The target was CsoR, a copper-sensing transcriptional repressor from Bacillota. Its site was a helical surface rich in arginine, and the binder was an antibody Fv.

Target sequence: MEKGLCDEARARIINRFRRIEGQARGIQRMLAEHQDCREIIGQISALKAAVENAGKAFLIDYVEKCLEEELARGGDYRKTLREALSLLLTSRLS

Starting design: VH: EVKLLESGPGLVAPSESLSITCTISGFLLTDDDVSWIRQPPGKGLEWLGVITDNGFTNFNSLFKSRLSITRDNSKSQVFLEMDSLQTDDTAMYYCAKFDEDDDTLYWGQGTSVTVSS VL: EIVMTQSPKFMSTSIGDRVNITCKATQNVHEMVTWYQQKPGQSPQALIFLADKQNTGVPARFTGSGSGTDFTLTINNVKSEDLADYFCLQTYEYPLTFGSGTKLEIK

In silico complex, binder last:
């Protein structure tokens, strides 16, 4: 069921999470500096959105990879598509 | 293709306020942040601030007290407001969209702002 | 904030030469650096993203290298159309920060 991502897609997802890490470090600095609470909450909300978008990007890349493999094998891509949609519908990515 | 176009006043008197509109057109399923950057004549680039797709902002601390960034998603527009302009605020002003897939900024054409008189 | 220290500020070179421009970050930004070219009267154009990924349409003579804190843009076989300002940008965290720029001139 679960397939690996190609190296390019994996690198792209890793870099999204590196930015998320940087945003999280930024929030730590704001807290340490006693910055305004509303500004900190705003950054937390932006971080949540970034995580959700990274999850969507990951799912899209996963589905694309799996469909390409099934089409190349002449396999039943409908099962793969159903599994991907089920992940999206049961996830809390937005 | 996403295009950004800045529209501003061109000339502003000292101590007055600047208002620039960034209009975003083309393909927009935007979950992307929009930054404002300026470039004084013959000088380097200064990042002014960002607004996220959900409306949160972060500002360069040197300009924070004078800046406001807002957005109107129904019009696909982002607005920069800057108060108390002085002659050293003369610059080319850009809006730029951050693209998370390419991990880079895509820049508008820029609008020239001169603070004089 | 992350400071990007770019050098040299000015580079005078001859057509056909090889030019290196460097950026150093005050902390690890992994490979999250973009190199821009800005010709007079134009907005910045991305040459290299993610430290070493060449943007579409960019001539092969432009290459990028580095990771962590040290980054280099290399221009091989400089041509007259390469006369521009060059600068780096770290994209790891807000505030986004630029290098101070390098003006490339031909002797």
């Amino acid at each position: 069921m679960e397939k690996g991502l190609c190296d390019e897609a994996r690198a792209r997802i890793i870099n999204r999470f590196r930015r998320i890490e940087g945003q999280a470090r930024g929030i730590q600095r704001m807290l340490a500096e006693h910055q305004d609470c509303r500004e900190i909450i705003g950054q937390i909300s932006a971080l949540k959105a970034a995580v959700e978008n990274a999850g969507k990007a990951f799912l899209i890349d996963y589905v694309e990879k799996c469909l390409e493999e099934e089409l190349a094998r002449g396999g039943d891509y409908r099962k793969t598509l159903r599994e991907a949609l089920s992940l999206l519908l049961t996830s809390r990515l937005s | 293709e996403v295009k950004l176009l800045e529209s501003g006043p061109g000339l502003v008197a000292p101590s007055e306020s600047l208002s620039i509109t960034c209009t975003i057109s083309g393909f927009l399923l935007t979950d992307d942040d929009v930054s404002w950057i300026r470039q004084p004549p013959g000088k380097g680039l200064e990042w002014l601030g960002v607004i996220t797709d959900n409306g949160f902002t972060n500002f360069n601390s040197l300009f924070k007290s004078r800046l406001s960034i807002t957005r109107d998603n129904s019009k696909s527009q982002v607005f920069l407001e800057m108060d108390s302009l002085q002659t050293d605020d003369t610059a080319m002003y850009y809006c730029a969209k951050f693209d998370e897939d390419d991990d880079t900024l895509y820049w508008g054409q820029g609008t020239s702002v001169t603070v004089s008189s | 904030e992350i400071v990007m220290t770019q050098s040299p500020k000015f580079m005078s070179t001859s057509i056909g030469d090889r030019v290196n421009i460097t950026c150093k970050a005050t902390q690890n930004v992994h490979e999250m650096v973009t190199w821009y070219q800005q010709k007079p009267g134009q907005s910045p154009q991305a040459l290299i993203f993610l430290a070493d990924k060449q943007n579409t349409g960019v001539p092969a003579r432009f290459t990028g290298s580095g990771s962590g804190t040290d980054f280099t843009l290399t221009i091989n076989n400089v041509k007259s159309e390469d006369l521009a300002d060059y600068f780096c940008l770290q994209t790891y965290e807000y505030p986004l920060t630029f290098g101070s720029g390098t003006k490339l001139e031909i002797k």

Numbering ran sequentially along each chain, with no antibody scheme. At the start, the light chain and CDR-H3 met the target between Arg12 and Arg29, while CDR-H2 lay against target Gly42 and Ser45. Structures and outcomes alike were computed rather than measured, with each change judged by how a predictive model scored the interface. The baseline was the best design so far, and each variant was built from it and compared with it.

## Variant 1: light 30 and 32

Light histidine 30 was changed to tryptophan and light methionine 32 to aspartate. Both had rested on target Arg18, and the methionine also on Arg19. Predicted affinity fell, and the starting design remained the baseline. The model could not place this variant reliably, so its contacts were unknown. Losing a nonpolar surface for the arginine stems may have mattered, as may the bulk of tryptophan.

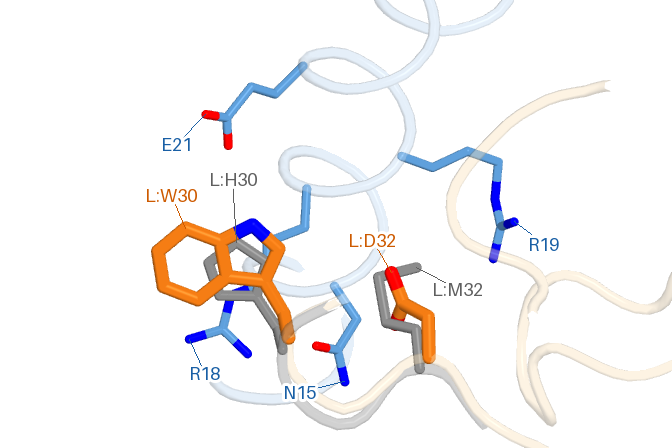
Light methionine 32 to aspartate and histidine 30 to tryptophan, overlaid on the earlier pose near target Arg18 and Arg19, with old side chains gray, new ones orange and target residues blue. In every panel, a dashed line is a polar contact in that particular model; only those that persist from model to model count as bonds in the text.

## Variant 2: heavy 103 and light 94

Heavy aspartate 103, salt-bridged to target Arg19, became methionine. Light tyrosine 94, which grazed target Gln23 and Arg29, became aspartate. The modelled interface improved greatly, making this the baseline. Light Asp94 now supplied a salt bridge to Arg19, while heavy Met103 lay against target Asn15, Arg16 and Arg19. Arginine has a charged tip on a hydrocarbon stem, and the pair probably served both parts, though neither change was tested alone.

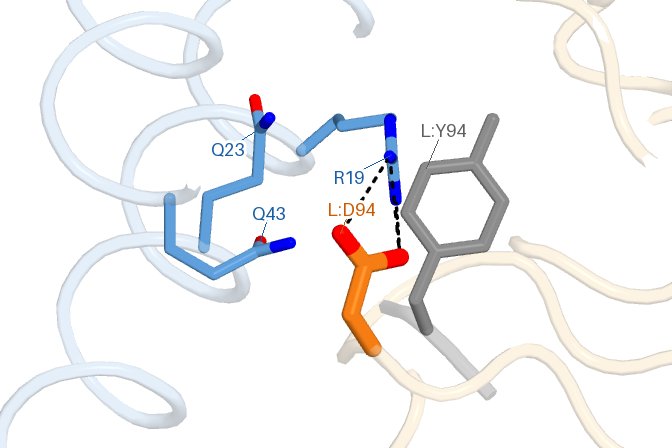
Light tyrosine 94 to aspartate, with target Arg19, Gln23 and Gln43.

## Variant 3: light 92 and 96

Light tyrosine 92 went to serine and light leucine 96 to arginine. The tyrosine had covered target Arg18, Glu21, Gly22 and Arg25, hydrogen-bonding to the last; the leucine had only brushed target Arg19. The variant was inferior by the score and was dropped. Light Ser92 hardly reached the helix, and light Arg96 put a positive charge beside Arg19. Lost packing and repulsion were both plausible causes.

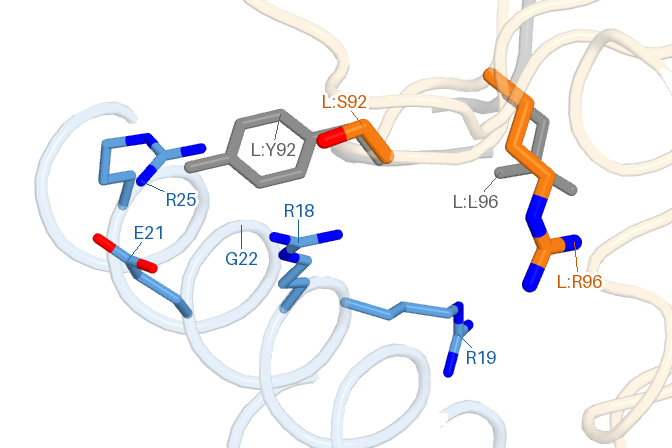
Light tyrosine 92 to serine and leucine 96 to arginine, with target Arg18, Arg19, Glu21, Gly22 and Arg25.

## Variant 4: light 93 and 95

Light glutamate 93 was replaced by threonine and light proline 95 by alanine. The glutamate had lain over target Gly22 and Gly26 and paired with Arg29, which the proline just touched. The pair was predicted to be harmful and was not kept. Light Thr93 merely grazed target Arg19, and light Ala95 had no lasting contact. Threonine was probably too short to cover the glycines, and removing proline may have loosened the loop.

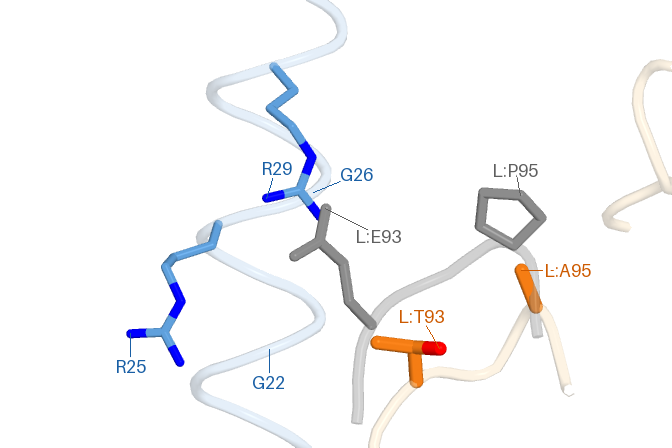
Light glutamate 93 to threonine and proline 95 to alanine, with target Gly22, Gly26 and Arg29.

## Variant 5: heavy 54 and 98

Heavy asparagine 54, hydrogen-bonded to target Ser45, became serine, and heavy phenylalanine 98, set against target Arg19, became glutamine. Predicted affinity fell sharply, so the baseline stood. Heavy Ser54 made no consistent contact, heavy Gln98 scarcely met Arg19, and heavy Met103 slipped off target Asn15 and Arg16. The ring may have supported the packing around Arg19, but its share of the loss was not isolated.

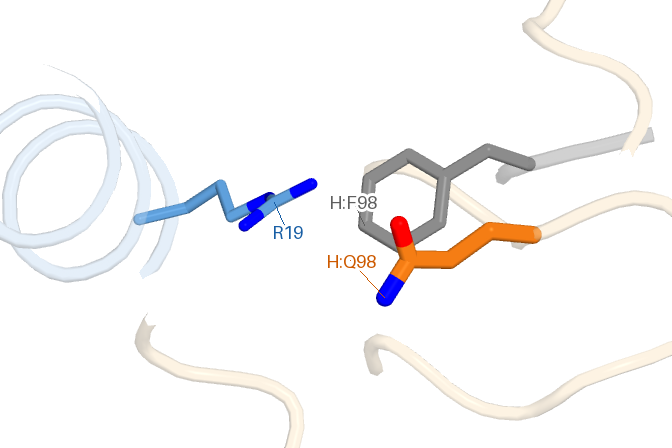
Heavy phenylalanine 98 to glutamine, with target Arg19.

## Variant 6: heavy 59

Heavy phenylalanine 59, in faint contact with target Glu39, was changed to asparagine. The change was predicted to be harmless, but brought no gain and was not kept. The asparagine had no stable target contact, suggesting that this peripheral position contributed little.

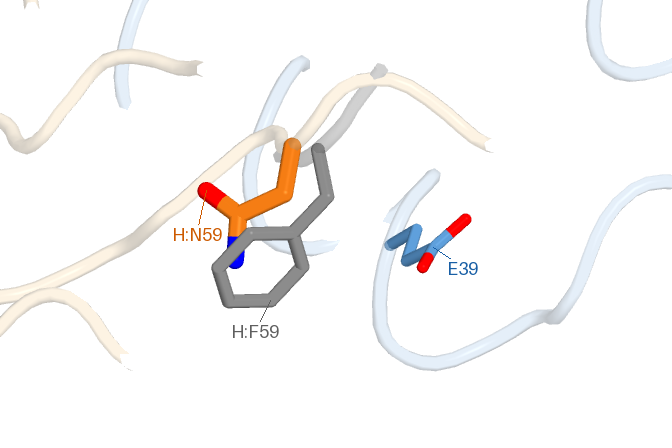
Heavy phenylalanine 59 to asparagine, with target Glu39.

## Variant 7: heavy 53 and light 93

Heavy aspartate 53, which had no regular target contact, went to serine. Light glutamate 93, spanning target Gly22 and Gly26 and paired with Arg29, went to glutamine. Predicted affinity rose, and both changes entered the baseline. Heavy Ser53 lightly touched target Ala49 and Asn53. Light Gln93 gave up the salt bridge but still covered both glycines and hydrogen-bonded to the Gly22 backbone, while light Asp94 gained bonds to target Gln23. An amide can donate a hydrogen bond where a carboxylate cannot, which may have suited this exposed backbone.

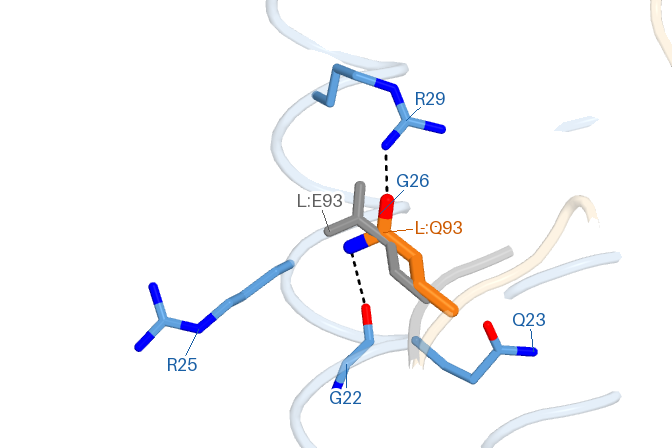
Light glutamate 93 to glutamine, with target Gly22, Gln23, Gly26 and Arg29.

## Variant 8: heavy 56 and light 94

Heavy phenylalanine 56, resting on target Ser45, became leucine. Light aspartate 94, bonded to target Arg19 and Gln23, became glutamate. The modelled interface deteriorated, and neither change was kept. Heavy Leu56 contacted target Ser45 and Ala46. Light Glu94 retained the Arg19 salt bridge but lost Gln23, so the longer acid may have been unable to fit both partners.

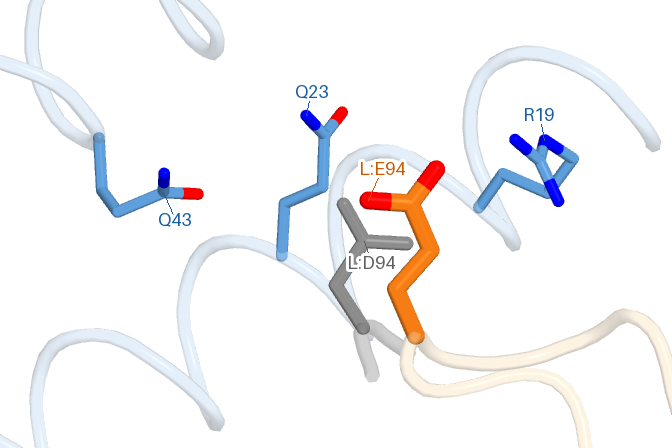
Light aspartate 94 to glutamate, with target Arg19, Gln23 and Gln43.

## Variant 9: heavy 56 and light 93

Heavy phenylalanine 56, on target Ser45, was changed to tyrosine. Light glutamine 93, on target Gly22 and Gly26, reverted to glutamate. By the score this was inferior, leaving the baseline in place. Heavy Tyr56 lay against target Gly42 and Ser45. Light Glu93 recovered the salt bridge to target Arg29, but its bond to Gly22 vanished, as did those from light Asp94 to target Gln23. Those hydrogen bonds may have outweighed the bridge, although the tyrosine could also have cost something.

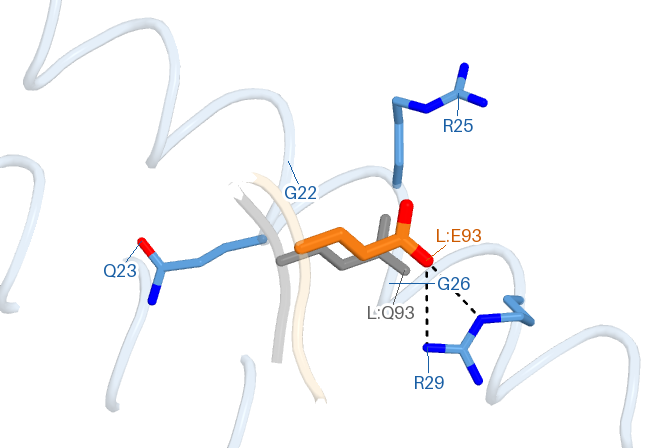
Light glutamine 93 to glutamate, with target Gly22, Gln23, Gly26 and Arg29.

## Variant 10: light 30

Light histidine 30, which lay against target Arg18, became tyrosine. Predicted affinity held about level, and the histidine stayed. The tyrosine kept Arg18 and added packing and a hydrogen bond with target Glu21, while light Leu50 lost target Asn15. Either ring apparently served Arg18 adequately.

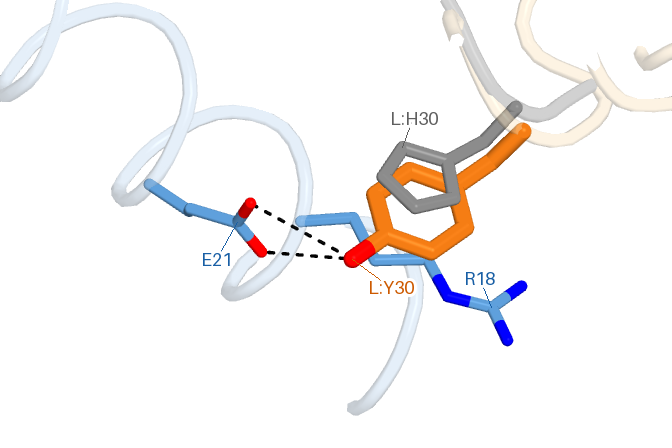
Light histidine 30 to tyrosine, with target Arg18 and Glu21.

## Variant 11: heavy 56 and light 94

Heavy phenylalanine 56, on target Ser45, went to tryptophan, and light aspartate 94, engaging target Arg19 and Gln23, went to glutamate. The pair was predicted to be very harmful and was discarded. Light Glu94 again kept only Arg19. Heavy Trp56 contacted target Gly42 and hydrogen-bonded to Ser45, but light Met32 lost Arg19 and light Tyr92 lost its bond to target Arg25. Only heavy 56 differed from variant 8, so the larger ring probably deepened the loss, perhaps by shifting the Fv.

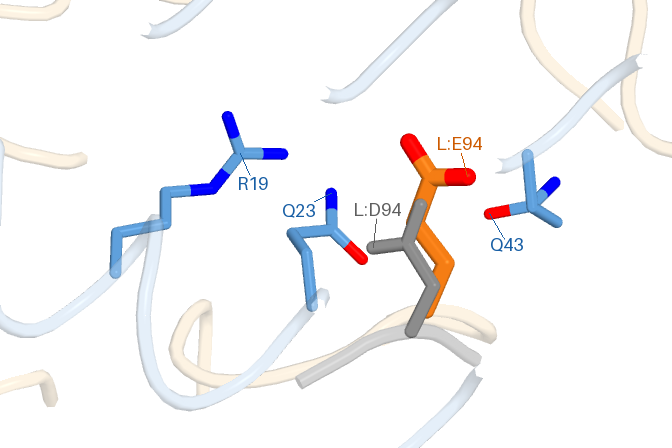
Light aspartate 94 to glutamate, with target Arg19, Gln23 and Gln43.

## Variant 12: heavy 53 and 58

Heavy serine 53, grazing target Ala49 and Asn53, became asparagine, and heavy asparagine 58, against target Gln43, became glutamate. Predicted affinity fell, and the baseline was retained. Heavy Asn53 touched the same residues as faintly, and heavy Glu58 even added a hydrogen bond to Gln43. The contacts did not explain the decline.

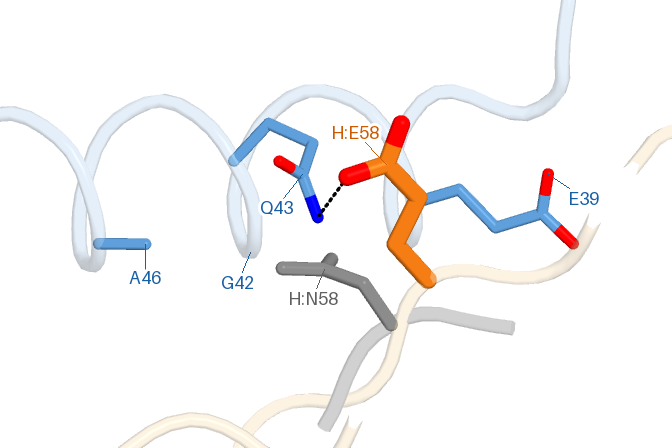
Heavy asparagine 58 to glutamate, with target Glu39, Gly42, Gln43 and Ala46.

## Variant 13: heavy 56

Heavy phenylalanine 56, resting on target Ser45, was changed to aspartate. The variant was superior by the score and became the baseline. The aspartate still met Ser45, and its neighbours rearranged. Heavy Thr52 reached target Ala49, heavy Asn58 gained target Gly42 and a bond to the Gln43 backbone, and heavy Asn54 lost its bond to Ser45. A small polar residue may have let CDR-H2 settle against the helix better than the bulkier ones did.

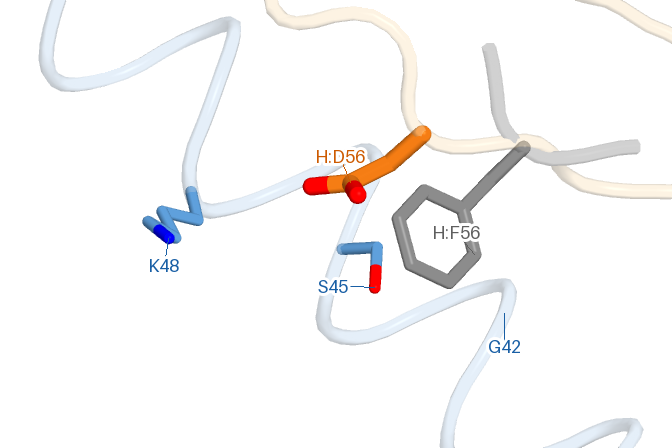
Heavy phenylalanine 56 to aspartate, with target Gly42, Ser45 and Lys48.

## Variant 14: heavy 104 and light 30

Heavy threonine 104, with no persistent target contact, became lysine, and light histidine 30, on target Arg18, became tyrosine. The modelled interface was essentially no better or worse, so neither was adopted. Heavy Lys104 found no partner, which probably made its charge tolerable. Light Tyr30 again added a bond to target Glu21 without evident benefit.

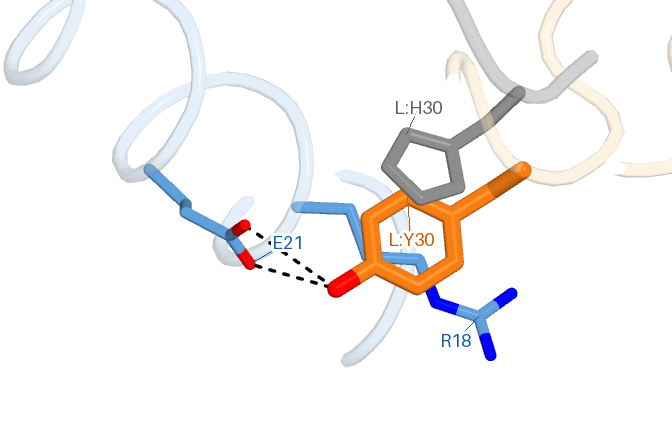
Light histidine 30 to tyrosine, with target Arg18 and Glu21.

## Variant 15: light 92 and 94

Light tyrosine 92 went to serine and light aspartate 94 to isoleucine. The tyrosine had engaged target Arg18, Gly22 and Arg25, and the aspartate target Arg19, Gln23 and Gln43. The modelled interface deteriorated, and the baseline held. Light Ser92 made only glancing contacts, while light Ile94 kept only Gln43. Losing both the broad ring and the charge partner for Arg19 was the likely cause.

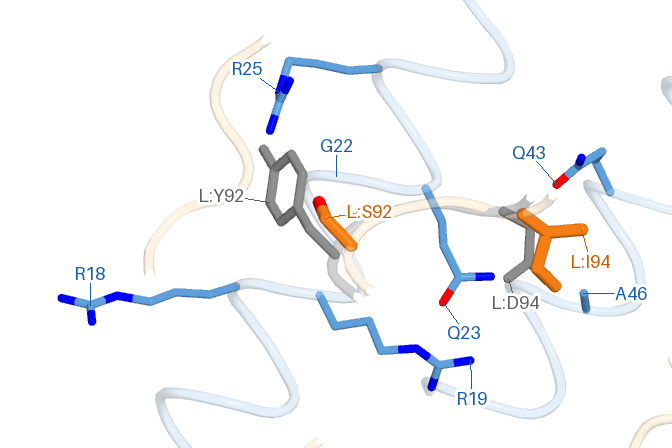
Light aspartate 94 to isoleucine and tyrosine 92 to serine, with target Arg18, Arg19, Gly22, Gln23, Arg25 and Gln43.

## Variant 16: heavy 54 and light 32

Heavy asparagine 54, by then hydrogen-bonded to target Glu52, became tyrosine. Light methionine 32, against target Arg18 and Arg19, became leucine. The pair was predicted to be helpful and was carried forward. Heavy Tyr54 covered target Ala49, Glu52 and Ser94 and hydrogen-bonded to Glu52 and Lys56. Light Leu32 kept both arginines and added target Asn15. Each widened its contact patch, so either could have supplied the gain.

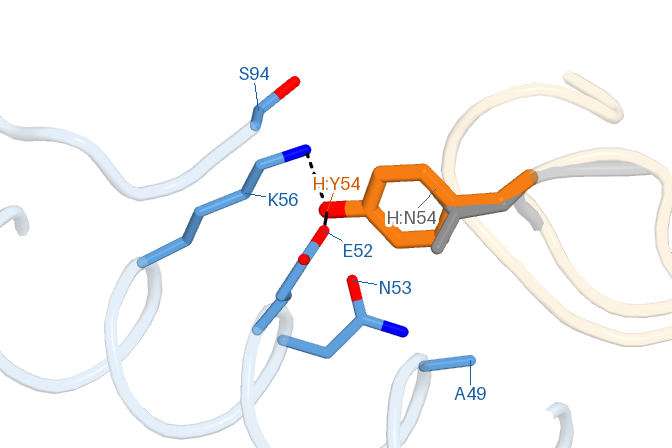
Heavy asparagine 54 to tyrosine, with target Ala49, Glu52, Asn53, Lys56 and Ser94.

## Final design

Variant 16 was the best overall, far superior to the start by the score and with a confidently modelled interface. It carried heavy Ser53, Tyr54, Asp56 and Met103, and light Leu32, Gln93 and Asp94.

Final sequence: VH: EVKLLESGPGLVAPSESLSITCTISGFLLTDDDVSWIRQPPGKGLEWLGVITSYGDTNFNSLFKSRLSITRDNSKSQVFLEMDSLQTDDTAMYYCAKFDEDDMTLYWGQGTSVTVSS VL: EIVMTQSPKFMSTSIGDRVNITCKATQNVHELVTWYQQKPGQSPQALIFLADKQNTGVPARFTGSGSGTDFTLTINNVKSEDLADYFCLQTYQDPLTFGSGTKLEIK

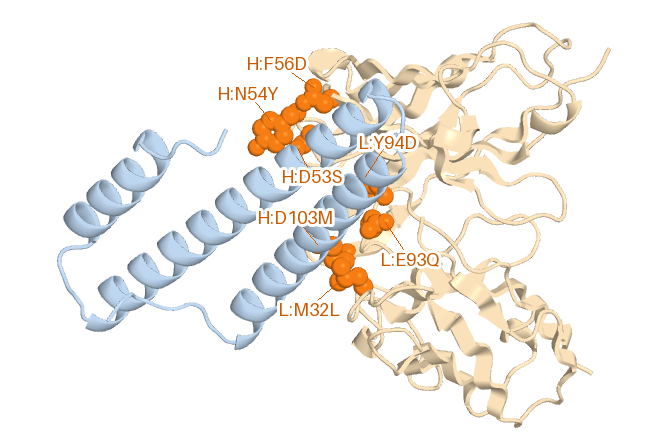
The final complex, with the target pale blue, the binder pale orange and side chains that differ from the start as orange spheres.

## What the target wanted

The predictions favored meeting the target's arginines with both acids and packing. Heavy Glu100 and Asp101 paired with Arg16, the latter also with Arg12, light Glu31 with Arg18, and light Asp94 with Arg19. Heavy Phe98 and Met103 and light Leu32 gave Arg19 nonpolar surfaces. Beside target Gly22, the best designs had a tyrosine at light 92 and a long neutral amide at light 93. In CDR-H2, the predictions favored a small polar residue at heavy 56, the only gain traced to a single change, with Tyr54 and Asn58 on either side contacting the same helix.

The predictions disfavored variants that shrank light 92 or 93, lengthened or neutralized light Asp94, removed the ring at heavy 98, put tryptophan at heavy 56, or set a positive charge beside target Arg19. All came from paired changes, so individual blame remained uncertain. An added salt bridge or hydrogen bond did not by itself ensure higher predicted affinity.